# Side-chain swaps in a nanobody against ribosomal protein eL22

The starting design was a 112-residue nanobody (VHH) set against eL22, a protein of the eukaryotic large ribosomal subunit. All structures and binding outcomes described here were predicted by computation, and none was measured. Numbering runs sequentially along each chain and follows no antibody scheme.

Target: MAPVKKLVAKGGKKKKQVLKFTLDCTHPVEDGIMDAANFEQFLQERIKVNGKAGNLGGGVVTIERSKSKITVTSEVPFSKRYLKYLTKKYLKKNNLRDWLCVVANSKESYELRYFQINQDEEEEEDED

Starting nanobody: EVQLVESGGGLVQAGGSLRLSCVASGIIIRRSMLAWYRQPPGNERDWVATIWGDRTLDADSVKGRFTVSRDNAKNTLYLQMNSLEPEDTATYYCWDRKRKIWGQGTLVTVSS

Predicted starting complex, target first:
């Protein structure tokens, strides 16, 4: 594959990449133990862009909430793992780390799931 | 069949205390994720407290005043409500998260 100016231009000129990650908080929010608006506000305050928090880089990062799902959209480099880190910080601040884990649903999403709901076989045996 | 039955509601003066009970049948309460909710007159149900295993969570509005607990021998969930305020007036329900089952509710009225 010979390097040509076309490849360099297309590689370096790729259309502006928009990164979009979703956090699905449906279970804890529907159960009332987590406030989706409060979590959205936490993310707005804590996401750093160029070392500065609180302004989302002047709009290069946006946060949208649709009921219990939060979507973070970024025009600048933004890692999915960073979103997981912030989410864990939120859970710890709200005493939820022993209740909820952050699970990847896809390359672009996380879901909050309860610990031990996937392992409640003993509850099923108590139907007598 | 799983059944949850609340009791202990009534009229109480502000600053008073009340203990609600939720008797469960068809499940072992010690292993269940169970919650108290309340529905103020004319409003939606709000989460109050959850117990799962040895862990509890309380809504900020009742933190320090309400305590969720259980008696495994009686298969009963409790809500101890102290320092009651008129804003605590509601029908209180217990709820089993896994099965999505509610009790019938017990009315608590807190007078000024």

The nanobody sat with its loops and part of its framework against the target. Binder M33 in CDR1 and T50, W52, R55 and L57 in CDR2 surrounded target W99, a loop residue. In the framework, binder W47 lay against target G32 and I33, and Y37 hydrogen-bonded to the backbone of target D31. From CDR3, binder R97 reached target H27, D31 and Y114. Binder I28 and K98 met the target's acidic tail.

Each mutant was built on the incumbent, the best design up to that point, and compared with it.

## R to N at position 31 and M to L at position 33

The first mutant changed two CDR1 residues. Binder R31 had only grazed target E122 and D126, while binder M33 had packed against target W99 and Y114. The modelled interface deteriorated, and the starting design stayed.

The pose shifted, with binder N31 now against target I117 and L33 still on W99 and Y114. Branched leucine may have fitted those rings less well than flexible methionine, but the effects of the two swaps could not be separated.

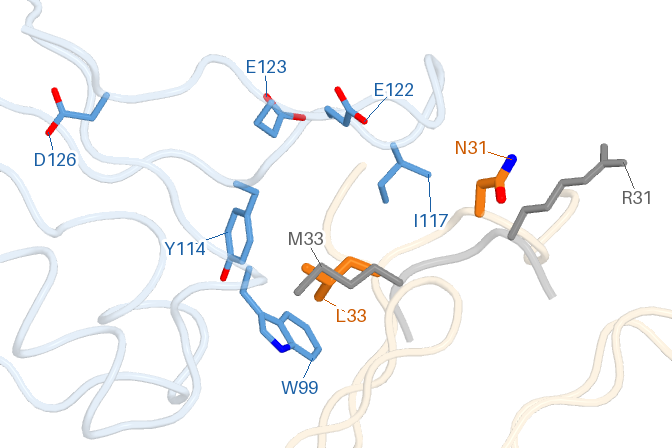
R to N at position 31 and M to L at position 33 near target W99, Y114, I117 and the acidic tail, with old side chains gray, new ones orange and target residues blue. The close-ups each come from a single predicted structure, whose polar contacts are dashed; the discussion ignores those that don't recur across predictions.

## R to I at position 99

Binder R99, in CDR3, had made only glancing contact with target E123. With isoleucine there, the mutant outperformed the starting design in silico and became the incumbent.

Binder I99 had no consistent contact with the target, and the pose moved. The benefit may have come indirectly, through how the loop settled, since no new contact at this position explained it.

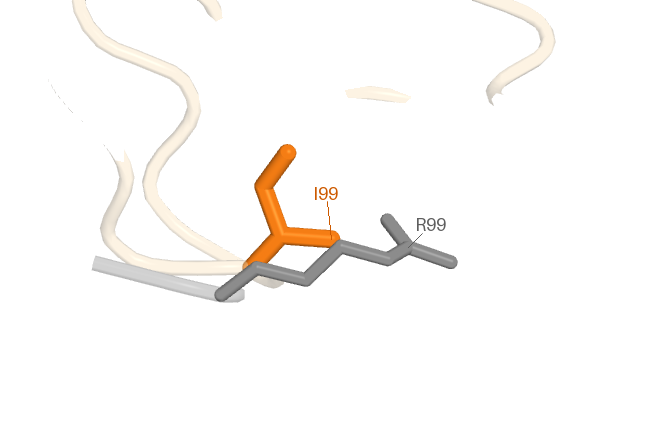
R to I at position 99, with the old binder laid onto the new pose and no target residue near enough to draw.

## R to H at position 55

In CDR2, binder R55 had packed against target D98 and W99 and hydrogen-bonded to the D98 backbone. The predicted effect of histidine was strongly negative, and the swap was dropped.

The mutant could not be placed on the target with confidence. Histidine is shorter than arginine and mostly uncharged at neutral pH, so it probably could neither reach as far nor complement the acidic D98.

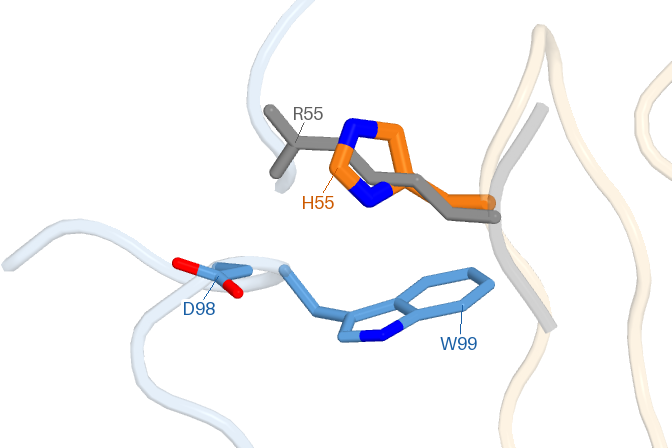
R to H at position 55, laid onto the earlier pose beside target D98 and W99.

## L to R at position 57

Binder L57, also in CDR2, had rested on a hydrophobic patch formed by target I33, L96 and W99. Arginine brought a large predicted loss, leaving the incumbent in place.

No reliable binding mode emerged. Pressing a charged group against nonpolar side chains strips it of water with little in return, which was a likely problem here.

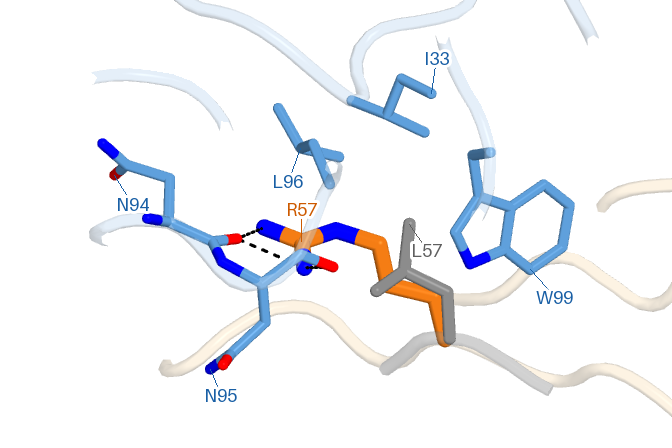
L to R at position 57, with target I33, N94, N95, L96 and W99.

## R to L at position 30 and R to T at position 55

Binder R30, in CDR1, had no lasting contact with the target, whereas R55 lay along target D98 and W99. The double mutant underperformed badly in silico and was set aside.

Its position on the target was uncertain. Short, neutral threonine could plausibly have failed for the same reasons as histidine, though the swap at position 30 may also have contributed.

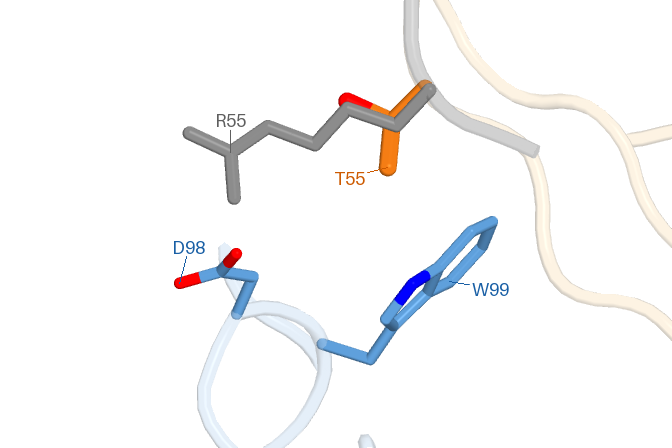
R to T at position 55, laid onto the earlier pose next to target D98 and W99.

## L to I at position 57

This swap replaced binder L57, the residue on target I33, L96 and W99, with its isomer. The modelled interface deteriorated sharply, so leucine stayed.

The prediction yielded no dependable pose. Isoleucine is about as hydrophobic as leucine but branches one carbon closer to the backbone. The result suggested that shape mattered at this patch as well as nonpolar character.

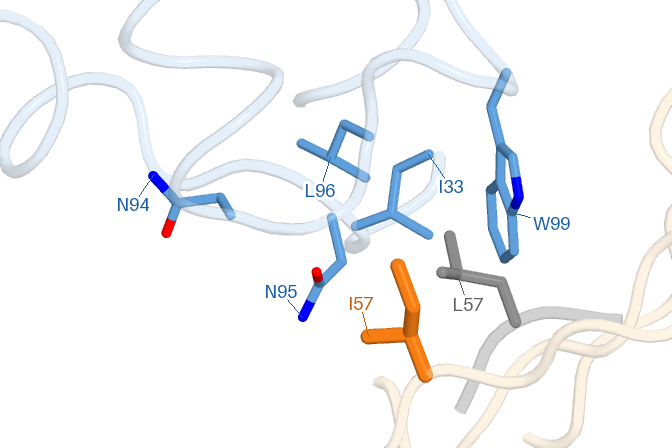
L to I at position 57, shown with target I33, N94, N95, L96 and W99.

## R to L at position 30 and L to T at position 57

Here the swap at binder R30, which had no regular target partner, accompanied another at L57, on the I33, L96 and W99 patch. A large predicted loss followed, and neither swap was kept.

Again the binder lacked a well-defined placement. Threonine branches early like isoleucine and is smaller and more polar, making it a likely poor fit. Leucine at position 30 was never tested alone, so its share remained unknown.

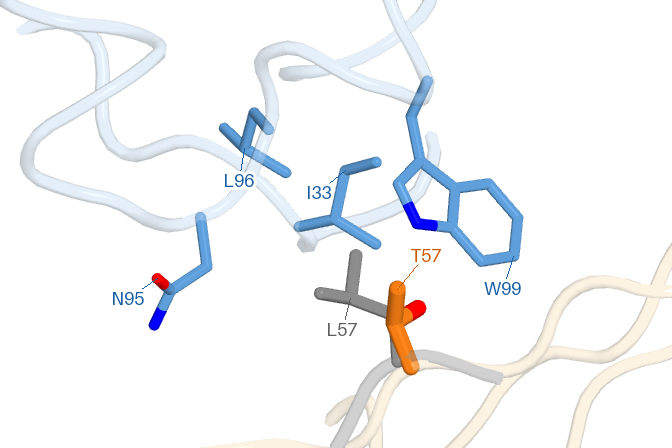
L to T at position 57, laid onto the earlier pose among target I33, N95, L96 and W99.

## W to R at position 52 and R to K at position 55

Binder W52 had spread its ring across target W99, Y114, F115 and I117, and R55 had hydrogen-bonded to the backbone of target D98. The modelled interface improved, and both swaps entered the incumbent.

Binder R52 gave up Y114 but still packed on W99 and I117, and it hydrogen-bonded to the backbones of target D98 and F115. Binder K55 kept the packing on D98 and W99 and traded the backbone bond for a salt bridge with D98. Arginine's nonpolar stem and hydrogen-bonding tip seemed well suited to a site that mixed hydrophobic side chains with accessible backbone, although this mutant alone could not apportion the credit.

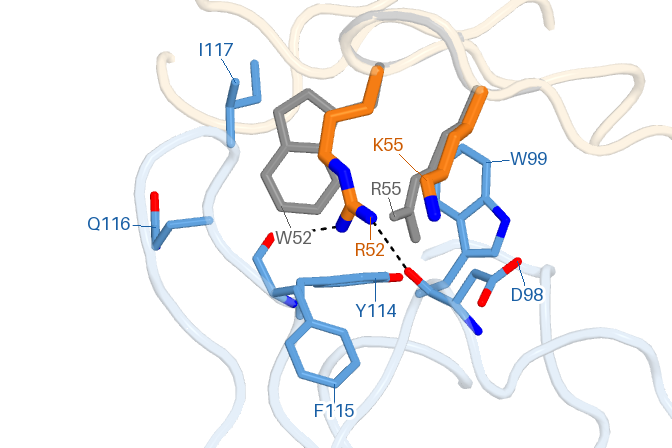
W to R at position 52 and R to K at position 55, with target D98, W99, Y114, F115, Q116 and I117.

## L to M at position 57

Methionine replaced binder L57, which still touched target I33, L96 and W99. The mutant underperformed the incumbent in silico and was not retained.

Binder M57 held on to I33 and W99 but lost L96. An unbranched nonpolar chain apparently covered only part of the surface that leucine's forked end had reached.

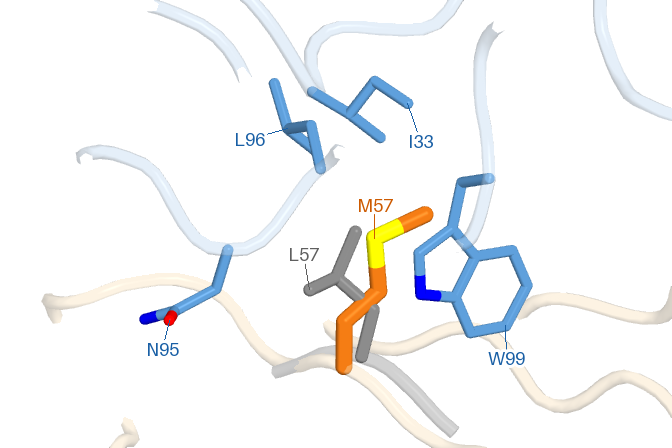
L to M at position 57, beside target I33, N95, L96 and W99.

## G to V at position 53 and L to M at position 57

The same swap at binder L57, on the hydrophobic patch, was paired with one at G53, a CDR2 residue with no persistent target contact. The predicted effect was negative, and the incumbent stood.

Binder V53 just brushed target I117, and M57 again missed L96. Methionine alone had already been unfavorable, so valine evidently did too little, if anything, to offset it.

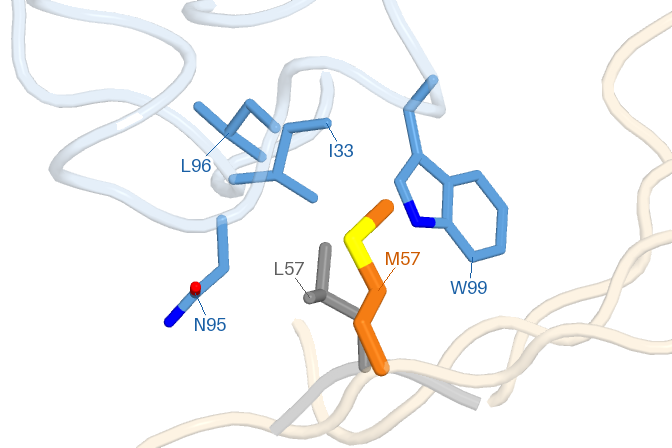
The L to M swap at position 57 in the double mutant, with target I33, N95, L96 and W99.

## K to D at position 98

Binder K98, in CDR3, had formed salt bridges with target E123 and E124 in the starting design, but had no stable partner in the incumbent. Reversing its charge produced a predicted gain, and this mutant became the new incumbent.

The aspartate made no sustained target contact either, so the contacts did not account for the result. It did suggest that the original salt bridges to the tail were dispensable.

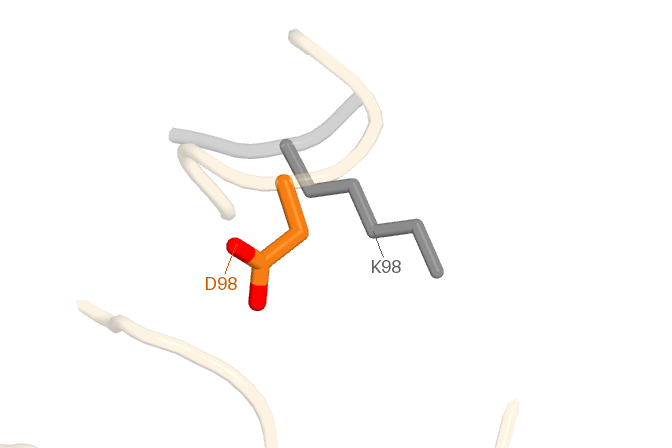
K to D at position 98, with no target residue close enough to be drawn.

## R to P at position 97

Binder R97 had hydrogen-bonded to target H27, formed a salt bridge with target D31, and packed against D31 and Y114. With proline, the predicted effect was heavily negative, and arginine was kept.

The model found no convincing arrangement for the complex. Proline can supply neither of those polar interactions, and its ring restricts the backbone, so lost contacts and a distorted CDR3 were both possible causes.

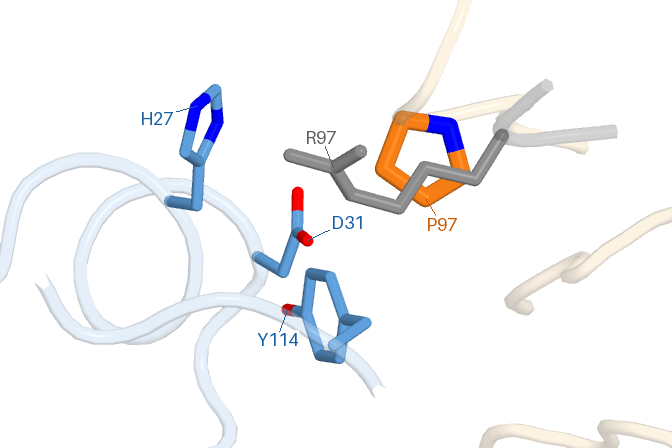
R to P at position 97, with target H27, D31 and Y114.

## R to W at position 52

This swap restored the original tryptophan while leaving binder K55 in place. Binder R52 had been bonding to the backbones of target D98 and F115 and packing on W99 and I117. The mutant underperformed by a wide margin in silico, so R52 remained.

Binder W52 packed on target W99, Y114, F115 and I117 but made neither hydrogen bond. Elsewhere, binder Y37 lost its packing on target D31, and K55 regained a salt bridge with target D98 that had lapsed in the incumbent. The reversal pointed to position 52 as an important part of the earlier paired gain, with backbone hydrogen bonding apparently worth more than broad aromatic contact.

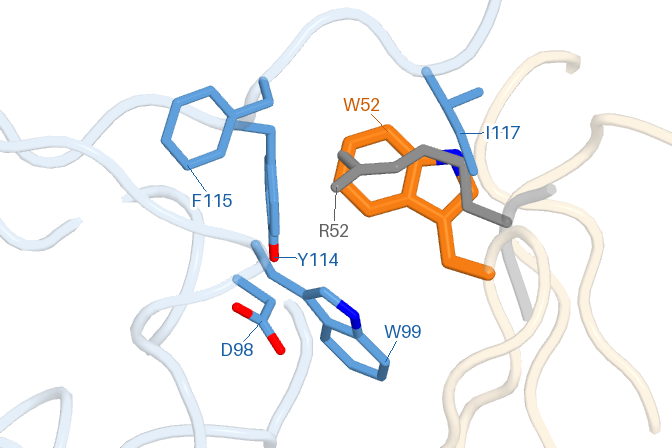
R to W at position 52, among target D98, W99, Y114, F115 and I117.

## L to W at position 57

Tryptophan took the place of binder L57 against target I33, L96 and W99. The result was a steep predicted loss, and the swap was discarded.

No trustworthy pose was obtained. The rigid double ring was probably too bulky for the space leucine had occupied.

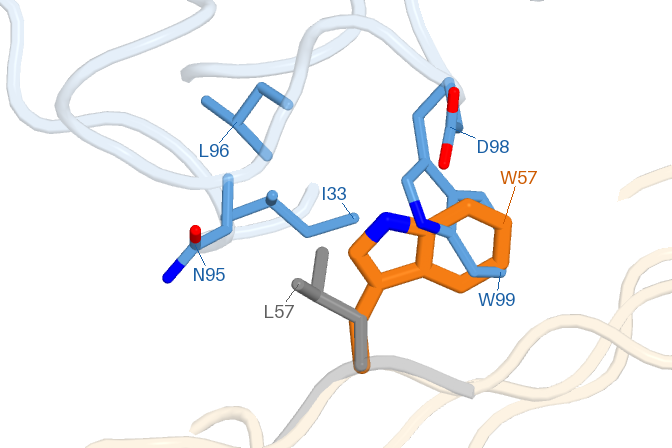
L to W at position 57, laid onto the earlier pose with target I33, N95, L96, D98 and W99.

## R to K at position 52

Lysine was tried at binder R52, which packed on target W99 and I117 and bonded to the D98 and F115 backbones. The modelled interface was essentially unchanged in quality, and the incumbent was retained.

Binder K52 preserved the packing and the bond to F115, losing the one to D98. A long, positively charged side chain that reached the F115 backbone therefore seemed sufficient.

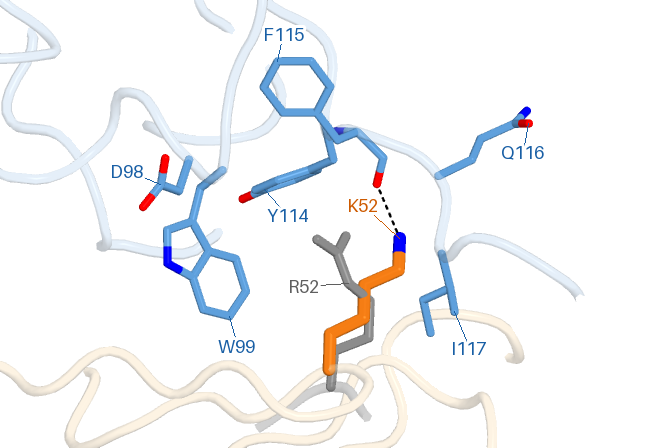
R to K at position 52, with target D98, W99, Y114, F115, Q116 and I117.

## L to A at position 57

This swap trimmed binder L57, with its contacts to target I33, L96 and W99, down to a methyl group. The modelled interface deteriorated severely, and leucine was carried forward.

Binder A57 touched only W99. It was presumably too short to cover the rest of the patch.

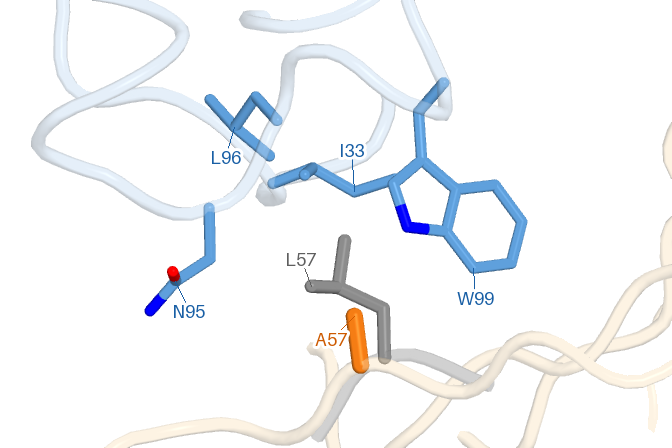
L to A at position 57, near target I33, N95, L96 and W99.

## M to F at position 33

Binder M33 had packed on target W99 and Y114. The predicted effect of phenylalanine was neutral, so methionine stayed.

Binder F33 met the same two rings, while R52 lost its bond to the backbone of target D98. The site appeared to accept an aromatic side chain without rewarding it. As with lysine at position 52, losing that bond came with no evident net cost.

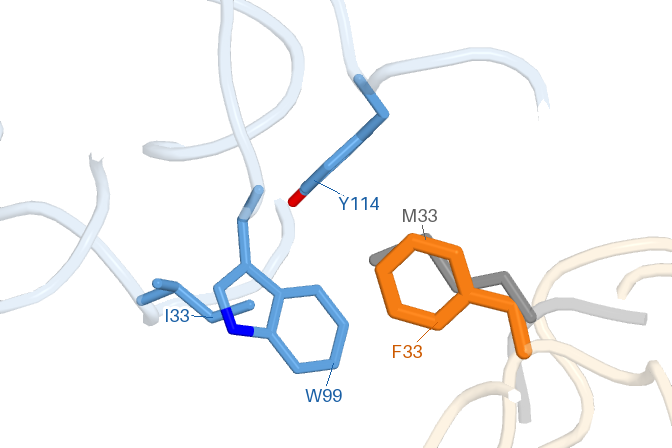
M to F at position 33, with target I33, W99 and Y114.

## The resulting design

The best design carried four swaps: W to R at position 52, R to K at position 55, K to D at position 98 and R to I at position 99. It far outperformed the starting design in silico, and its interface was predicted with confidence. Binder R31, though unchanged, now packed on target I117.

Final nanobody: EVQLVESGGGLVQAGGSLRLSCVASGIIIRRSMLAWYRQPPGNERDWVATIRGDKTLDADSVKGRFTVSRDNAKNTLYLQMNSLEPEDTATYYCWDRDIKIWGQGTLVTVSS

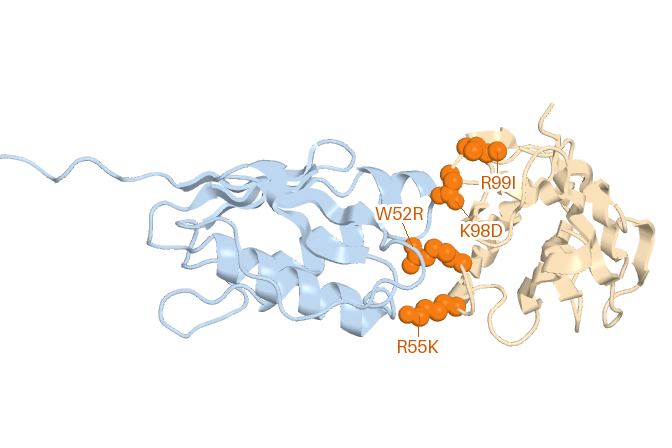
The whole final complex, with the target pale blue, the binder pale orange and side chains that differ from the start as orange spheres.

## What eL22 wanted from a binder

The predictions favored a binder that enclosed target W99 with positions 33, 50, 52, 55 and 57. Position 57 called for leucine, which spanned target I33, L96 and W99. Methionine was a plain loss, and charged, smaller, bulkier or early-branching replacements appeared in far poorer designs.

At position 52 the predictions preferred arginine or lysine, able to pack on target W99 and I117 while bonding to the F115 backbone, over tryptophan. Position 55 also suited a long, positive side chain beside target D98, with histidine and probably threonine to be avoided. Position 33 accepted methionine or phenylalanine against target W99 and Y114.

Toward the helical part of the site, the model favored keeping binder R97 on target H27 and D31 and avoiding proline there. Binder Y37, W47 and T50 kept their contacts but were never varied. Aspartate at binder position 98 and isoleucine at 99 were favored for reasons the contacts left open, and the best predicted interface did without salt bridges to the target's acidic tail.